Tuning a nanobody against an exposed strand of a UPF0178 protein

An exposed β-strand poses a two-part chemical problem. Its backbone offers hydrogen bonds only to a partner that lines up with it, and that partner must also accommodate the side chains projecting to either side. Here the strand belonged to the UPF0178 protein HMPREF9453_00014 from Bacillota, and the binder was a nanobody (VHH).

Target sequence: MKVLIDGDGCPVIAETERAAALYGLEVLIFCDTSHLISSRTSRVILVDQGRDAADWAIISAAKKGDLVITQDYGLASLVLSRKAYGFHQNGWQYRDENIESLLMERYEAGKARRSARNHLKGPPKRDKRQNELFFQRLCAFLEKVKDK

Starting nanobody: QVQLVESGGGLVQAGGSLRLSCAASGRTDRIDATGWFRQAPGKEREIVGAIDSVLGNIYYADSVRGRVTISRDYAQNTVYLQMNSLKPEDTAVYYCAASHRVILGRRGVMKYYDYWGQGTQVTVSS

In silico complex, binder last:
Amino acid sequence: MKVLIDGDGCPVIAETERAAALYGLEVLIFCDTSHLISSRTSRVILVDQGRDAADWAIISAAKKGDLVITQDYGLASLVLSRKAYGFHQNGWQYRDENIESLLMERYEAGKARRSARNHLKGPPKRDKRQNELFFQRLCAFLEKVKDK
Amino acid sequence: QVQLVESGGGLVQAGGSLRLSCAASGRTDRIDATGWFRQAPGKEREIVGAIDSVLGNIYYADSVRGRVTISRDYAQNTVYLQMNSLKPEDTAVYYCAASHRVILGRRGVMKYYDYWGQGTQVTVSS
Repeated sequence: MKVLIDGDGCPVIAETERAAALYGLEVLIFCDTSHLISSRTSRVILVDQGRDAADWAIISAAKKGDLVITQDYGLASLVLSRKAYGFHQNGWQYRDENIESLLMERYEAGKARRSARNHLKGPPKRDKRQNELFFQRLCAFLEKVKDK
Repeated sequence: QVQLVESGGGLVQAGGSLRLSCAASGRTDRIDATGWFRQAPGKEREIVGAIDSVLGNIYYADSVRGRVTISRDYAQNTVYLQMNSLKPEDTAVYYCAASHRVILGRRGVMKYYDYWGQGTQVTVSS
């Protein structure tokens, strides 16, 4: 199992690296050229700017049983089609059972913002407790799926 | 610190072959990609090809595709550029460069490479 991080806007790179280290997993961080990430422990993969370049690079590198960390529901859908695991930055797993509902929820929320009054609540601000919860939930997942 | 030393340059007749070597020393565990560049007189430095050790990708520029091969000797920390069917247009100083990152996009962007060799001259006579 490799751990592949969709580094564009990912707030939990360090927490992912911590969890991966506990289980001896290699980490690949995919980032575009507008935000050069450095890591002491992980491999950094530079991609061209744009969602499609990152998606293609991640899907091309992902193998069956690999883990992808992403907030992008479209990429998560592709990850599941590759028989890889997908994990959201809020500490929950993408599954075949939930991916269609997640994609529809995002579509309806976007449609509501475009057609509704100007005042809809944006997403809540992220705090550091969310990052620690992510770490704990990712470790619980890795413990459950690790290959003995 | 990484140090890169190119070798294998020289004078060759058109149609000939040369093998360039890029020997890396120092913290070579931090090298995830190696690129070959060249600079002809009065021209900008351009990529010839690149190889990475993480994903195993090899890239060749269109101007040299089919005439060059990049290979690696992990035991010697050396990357090779085998050039065949050389033309006078291939006359240039050839540089190797190394990156801490795998580069999947624009591999010819020099600022993405952290270390550079001093170059080796290749001269192709007609």

The structures and all shifts in binding described here came from computation, not from experiment. Numbering is sequential along each chain and follows no antibody scheme.

In the starting model, the nanobody's CDR3 loop lay along the strand. Its V102 made backbone-to-backbone hydrogen bonds with target V44 and L46, its L104 did so with target L46, and both rested against target I45. Binder R101, R106 and Y112 added contacts nearby. From CDR2, V54 touched target R43 and L55 touched target I45, while in CDR1, D32 formed a salt bridge with target R43 and R30 reached target R40. Each round mutated the baseline, meaning the best design so far.

Round 1 tried R30→G, which ranked worse than the starting design. The arginine had hydrogen-bonded to the backbone of target R40, whereas glycine made no lasting contact. With no side chain, it presumably could not span the gap.

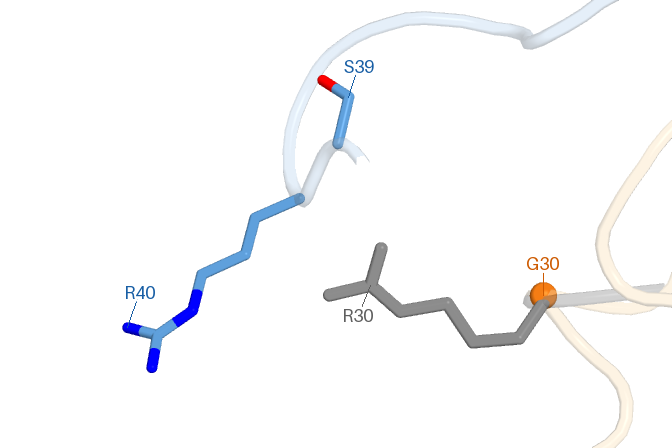
R30→G near target S39 and R40, with the old side chain in gray, the new one in orange and target residues in blue. Dashes in these pictures mark polar contacts in a single prediction; the description keeps to bonds found in a majority of the models.

In round 2, R30→L was predicted to destabilize the complex. Leucine also lost the bond to target R40 and found nothing in its place. It has bulk but no side-chain donor, so the two mutations together suggested that arginine's polar tip was what mattered.

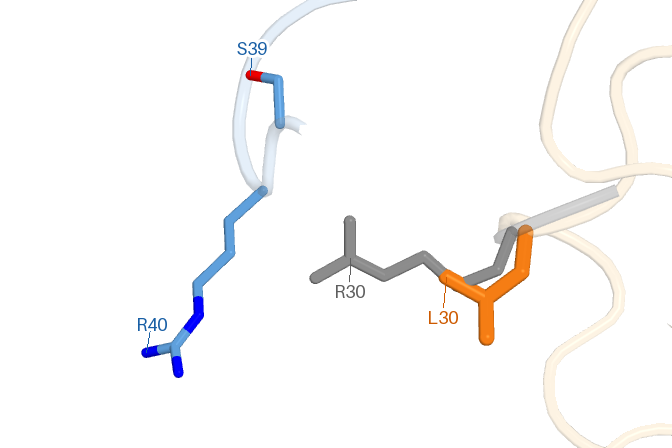
R30→L, shown with target S39 and R40.

Round 3 made V102→T, and computed binding went down. Threonine kept the backbone bonds to target V44 and L46 and still touched target I45. Elsewhere, binder D32 lost its packing against target R43, and binder L55 came away from target I45. Threonine is nearly valine's shape with a hydroxyl replacing a methyl, so polarity in a greasy spot may have unsettled the neighboring loops.

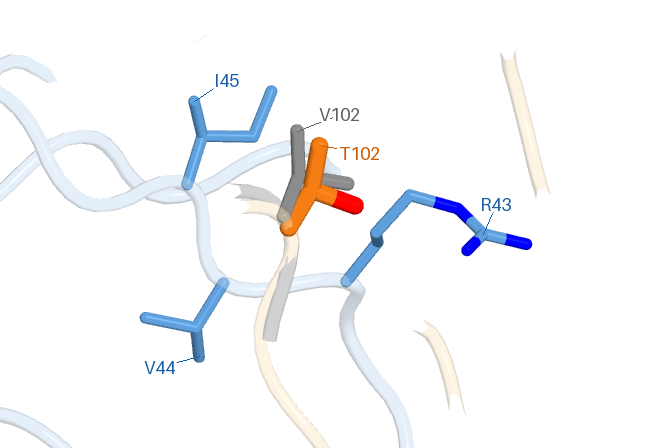
V102→T beside target R43, V44 and I45.

L104→M, in round 4, was expected to hurt. Methionine preserved the contact with target I45 and the backbone bond to target L46, and it also reached target W56 and A57. The contacts alone did not explain the drop, though holding a more flexible side chain still could have cost more than the extra reach returned.

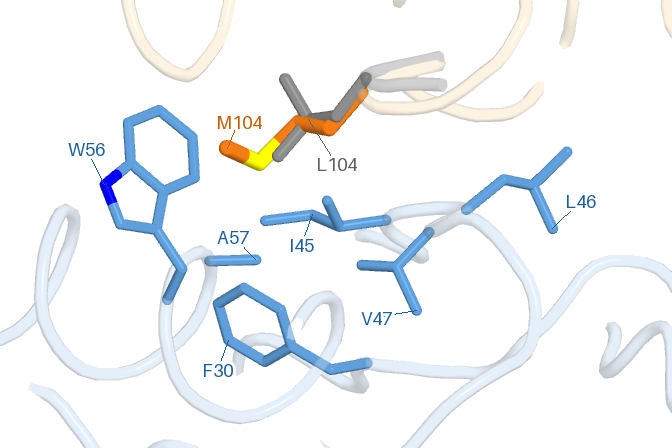
L104→M among target F30, I45, L46, V47, W56 and A57.

Round 5 introduced G105→N, which ranked far worse. This CDR3 glycine had only grazed target L46 and D48. With asparagine, the nanobody could not be placed on the target with confidence, so there were no new contacts to interpret. A polar amide may have been a poor match for the hydrophobic strand, but that was only a guess.

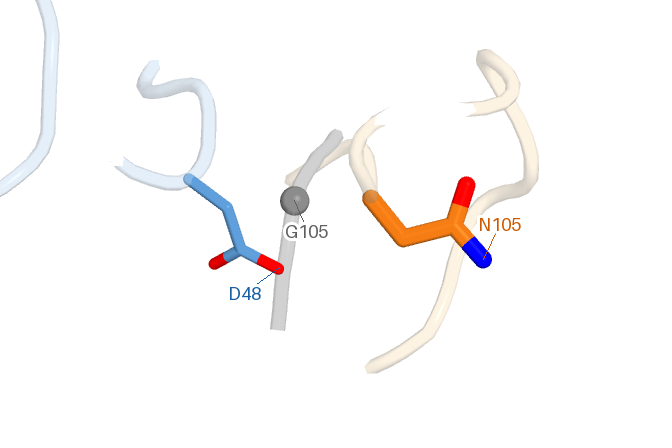
G105→N, shown with target D48.

In round 6, A33→Q was predicted to stabilize the complex. Neither alanine nor glutamine at this CDR1 position stayed in contact with the target, so the interface offered no direct explanation. An effect on the nanobody's own loop shape was one possibility. Q33 became part of the baseline.

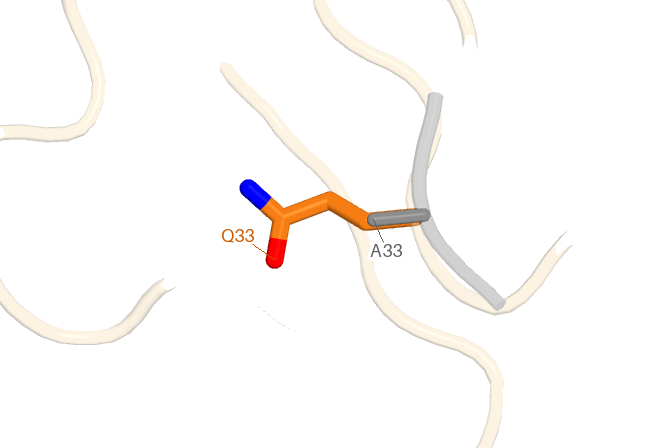
A33→Q, with no target residue close enough to be drawn.

With L55→W in round 7, computed binding fell below the new baseline. Tryptophan lay against target I45 just as leucine had and picked up no other partner. Both are hydrophobic, so the likelier problem was the fit of a broad, rigid ring against a branched aliphatic side chain.

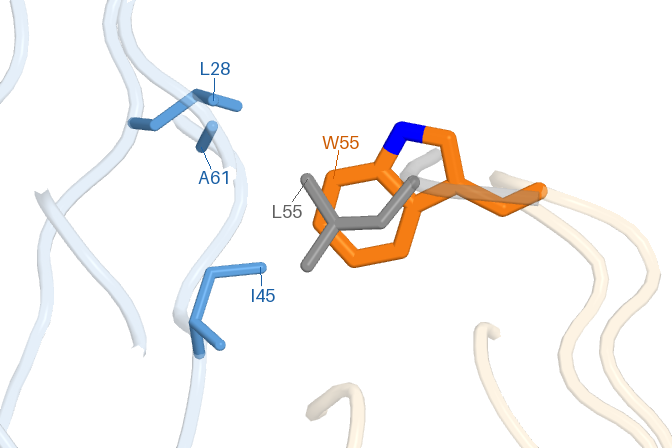
L55→W near target L28, I45 and A61.

Round 8 tested M110→E, and the ranking was essentially unchanged. Neither residue at this CDR3 position engaged the target in a sustained way, which probably explained why a new negative charge was tolerated. The baseline kept methionine.

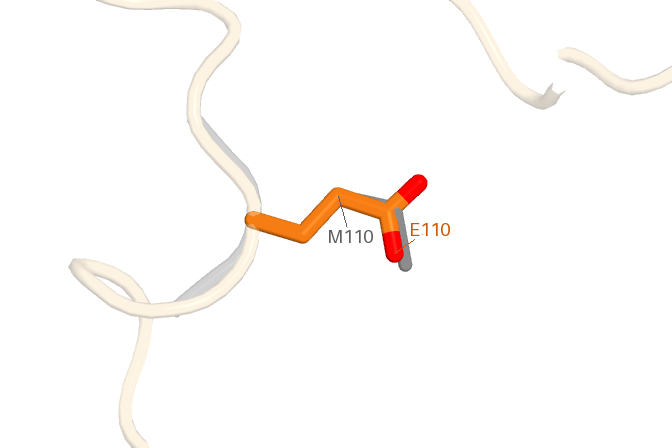
M110→E, with no target residue within drawing range.

Round 9 brought L55→M, which was expected to hurt binding. Methionine held on to target I45 and extended to target A61. As at binder position 104, touching more of the target did not make a better design, and leucine's compact, branched shape may simply have sat better against target I45.

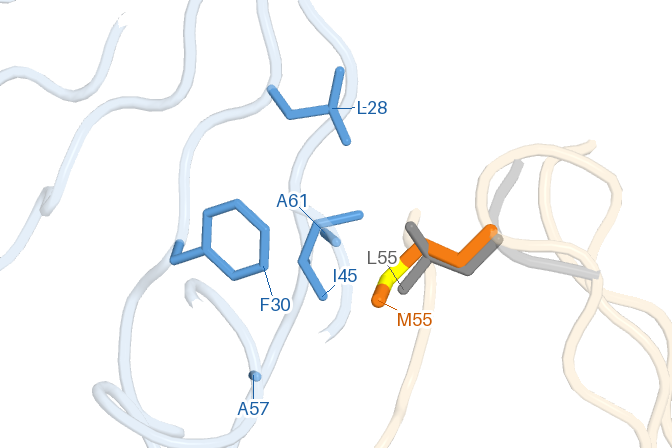
L55→M among target L28, F30, I45, A57 and A61.

V102→F, in round 10, was predicted to destabilize the complex severely. Valine had sat at the center of the pairing, bonded to the backbone of target V44 and L46 and leaning on target I45. The phenylalanine variant gave no reliable binding arrangement. Plausibly the ring was too large to let the two backbones approach each other.

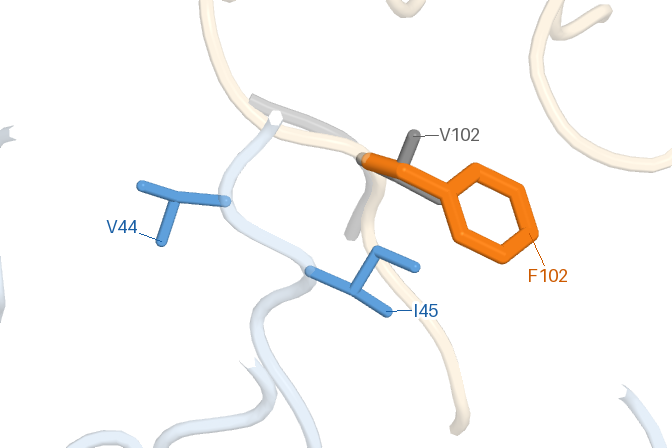
V102→F beside target V44 and I45.

Round 11 made R101→I, and computed binding went up. Arginine had hydrogen-bonded to target S38 and the backbone of target I37 while lying across target V44 and L46. Isoleucine gave up the hydrogen bonds but kept the nonpolar contacts, and binder V54 gained a contact with target L28. Hydrogen bonds at a surface compete with water, so covering this patch without partly burying a charge may have been the better bargain. I101 was carried forward alongside Q33.

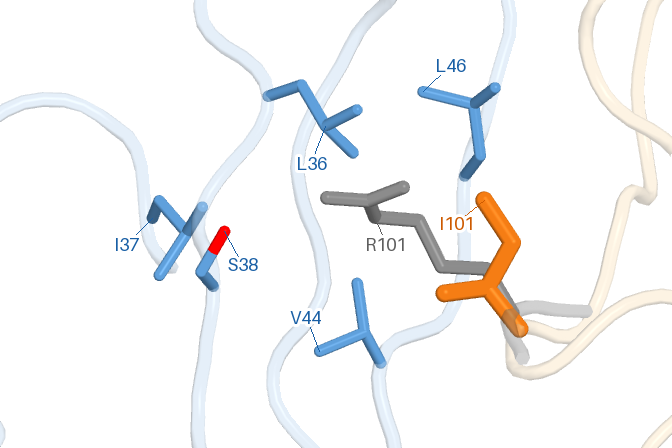
R101→I among target L36, I37, S38, V44 and L46.

In round 12, Y112→W ranked about level with the baseline. By this stage the CDR3 tyrosine touched only target L46, and tryptophan kept that contact while adding target T33. The larger ring apparently brought no net benefit, so tyrosine stayed.

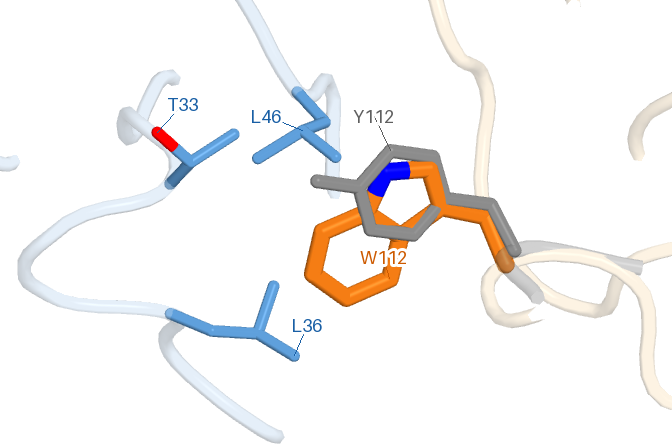
Y112→W near target T33, L36 and L46.

Round 13 tried Y112→G, and computed binding dropped sharply. The contact with target L46 vanished with the ring, and glycine formed no other. This suggested that the aromatic side chain was an important cover for that leucine, although extra flexibility in the loop could also have contributed.

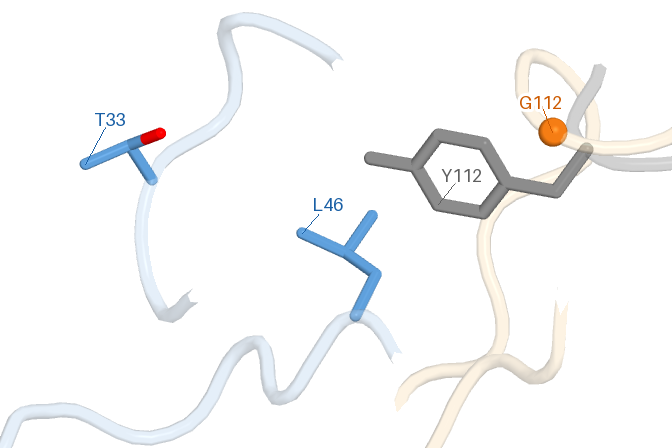
Y112→G, shown with target T33 and L46.

G105→V, in round 14, was expected to help. Where glycine had merely brushed target D48, valine settled against target T33, L46 and V47. A small hydrophobic side chain seemed to fill unused space in a way that polar asparagine could not, and valine's preference for an extended backbone may also have suited this stretch. V105 joined Q33 and I101 in the baseline.

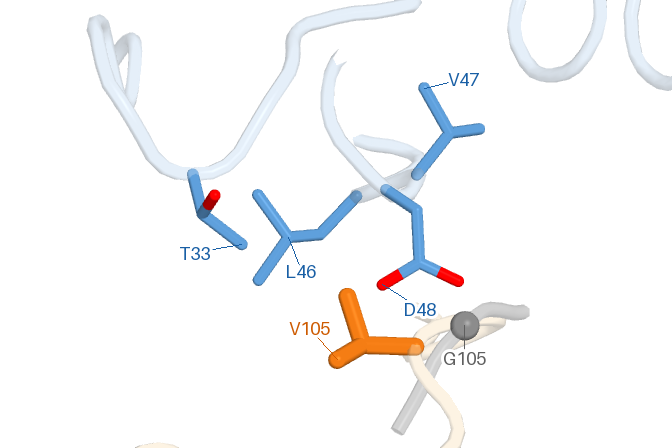
G105→V among target T33, L46, V47 and D48.

Round 15 tested Y112→F, which left predicted binding about where it was. Phenylalanine met target L46 as tyrosine had. Taken with the tryptophan and glycine results, this implied that the ring did the work and the hydroxyl was dispensable. The mutation was not carried forward.

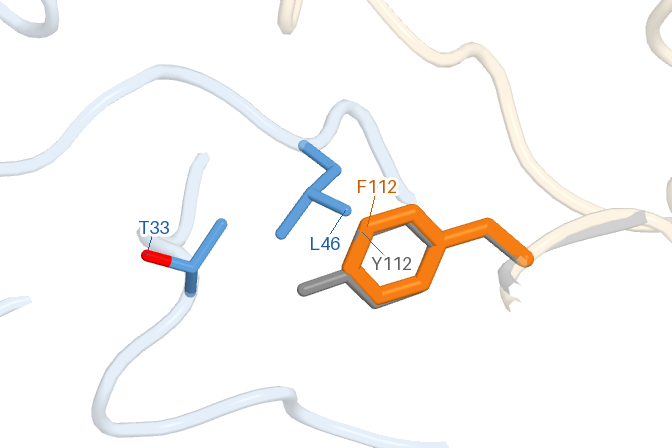
Y112→F beside target T33 and L46.

In round 16, V105→W ranked much worse. Tryptophan retained the contacts with target T33, L46 and V47 and added target D48. Meanwhile binder V54 gained a contact with target I45, but binder L104 lost one with target V47. Those shifts suggested that a space suited to valine could take an indole only by pushing the nanobody into a poorer fit.

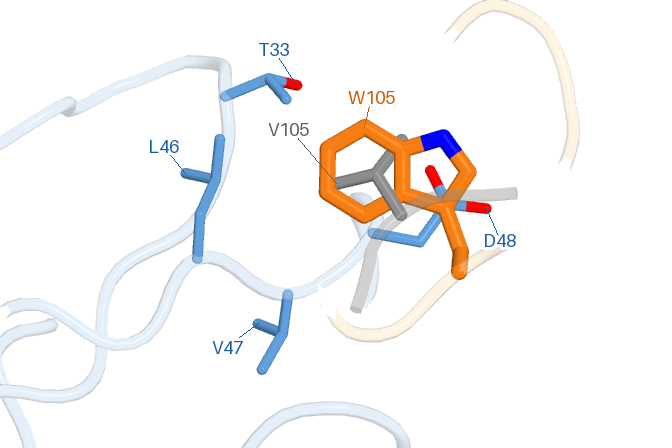
V105→W among target T33, L46, V47 and D48.

I101→E, in round 17, was predicted to destabilize the complex greatly. Glutamate still touched target V44 but let go of target L46, and a new contact between binder Y112 and target T33 did not compensate. A carboxylate is costly to strip of water beside nonpolar residues. Arginine had probably managed here because its longer chain could cover the patch and carry the charge out to polar partners.

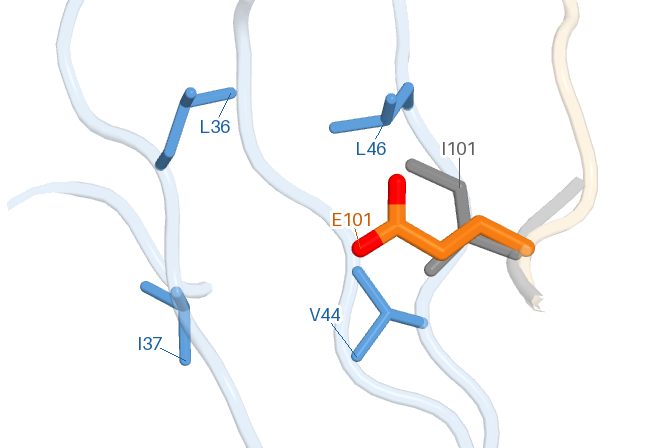
I101→E near target L36, I37, V44 and L46.

Round 18 made L55→A, and computed binding fell steeply. Leucine had rested on target I45, while alanine no longer held any contact with the target. Tryptophan and methionine had both kept that contact and suffered smaller setbacks, so reaching the isoleucine appeared to matter most, and exact shape next. Leucine stayed.

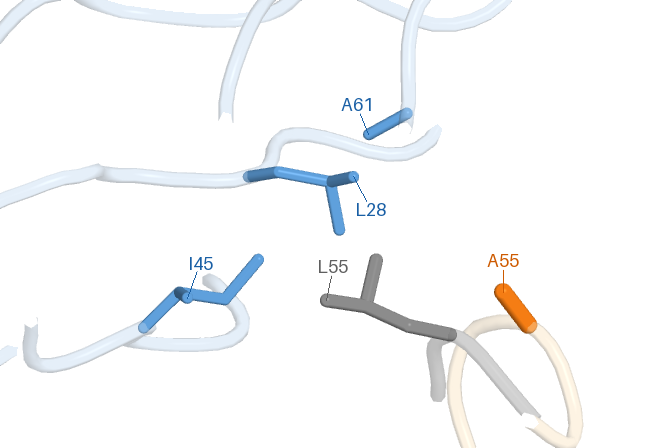
L55→A, shown with target L28, I45 and A61.

The best design overall was A33→Q + R101→I + G105→V. It ranked far better than the starting nanobody, and its interface was predicted with confidence.

Final nanobody: QVQLVESGGGLVQAGGSLRLSCAASGRTDRIDQTGWFRQAPGKEREIVGAIDSVLGNIYYADSVRGRVTISRDYAQNTVYLQMNSLKPEDTAVYYCAASHIVILVRRGVMKYYDYWGQGTQVTVSS

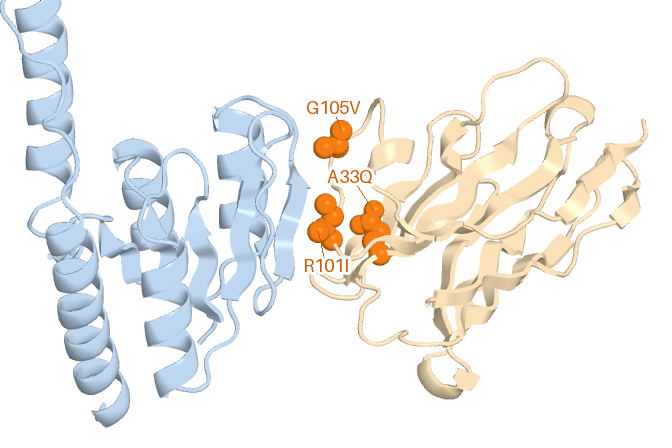
The whole final complex, with the target in pale blue, the binder in pale orange and the side chains that differ from the start as orange spheres.

For this target, the predictions favored a CDR3 that paired its backbone with target V44 and L46, through binder positions 102 and 104, and surrounded that pairing with closely fitted hydrophobic side chains. On the binder, that meant isoleucine at 101 over target V44 and L46, valine at 102 and leucine at 104 against target I45, and valine at 105 against target T33, L46 and V47. Binder position 55 did best with leucine on target I45, while position 112 accepted any of the three aromatic residues tried over target L46.

At the rim, binder D32 kept its salt bridge with target R43, and binder V54 touched target L28 and R43, though neither was tested by mutation. Glutamine was favored at binder position 33 without an evident contact. Arginine was preferred at binder position 30 early on, although its hydrogen bond was absent from the final interface.

The predictions argued against the polar or acidic replacements tried at binder positions 101, 102 and 105, large rings at 55, 102 and 105, methionine in place of leucine at 55 or 104, and cutting back the side chain at 55 or 112. Along the strand, they favored branched nonpolar residues of the right size over side chains that merely reached more of the target.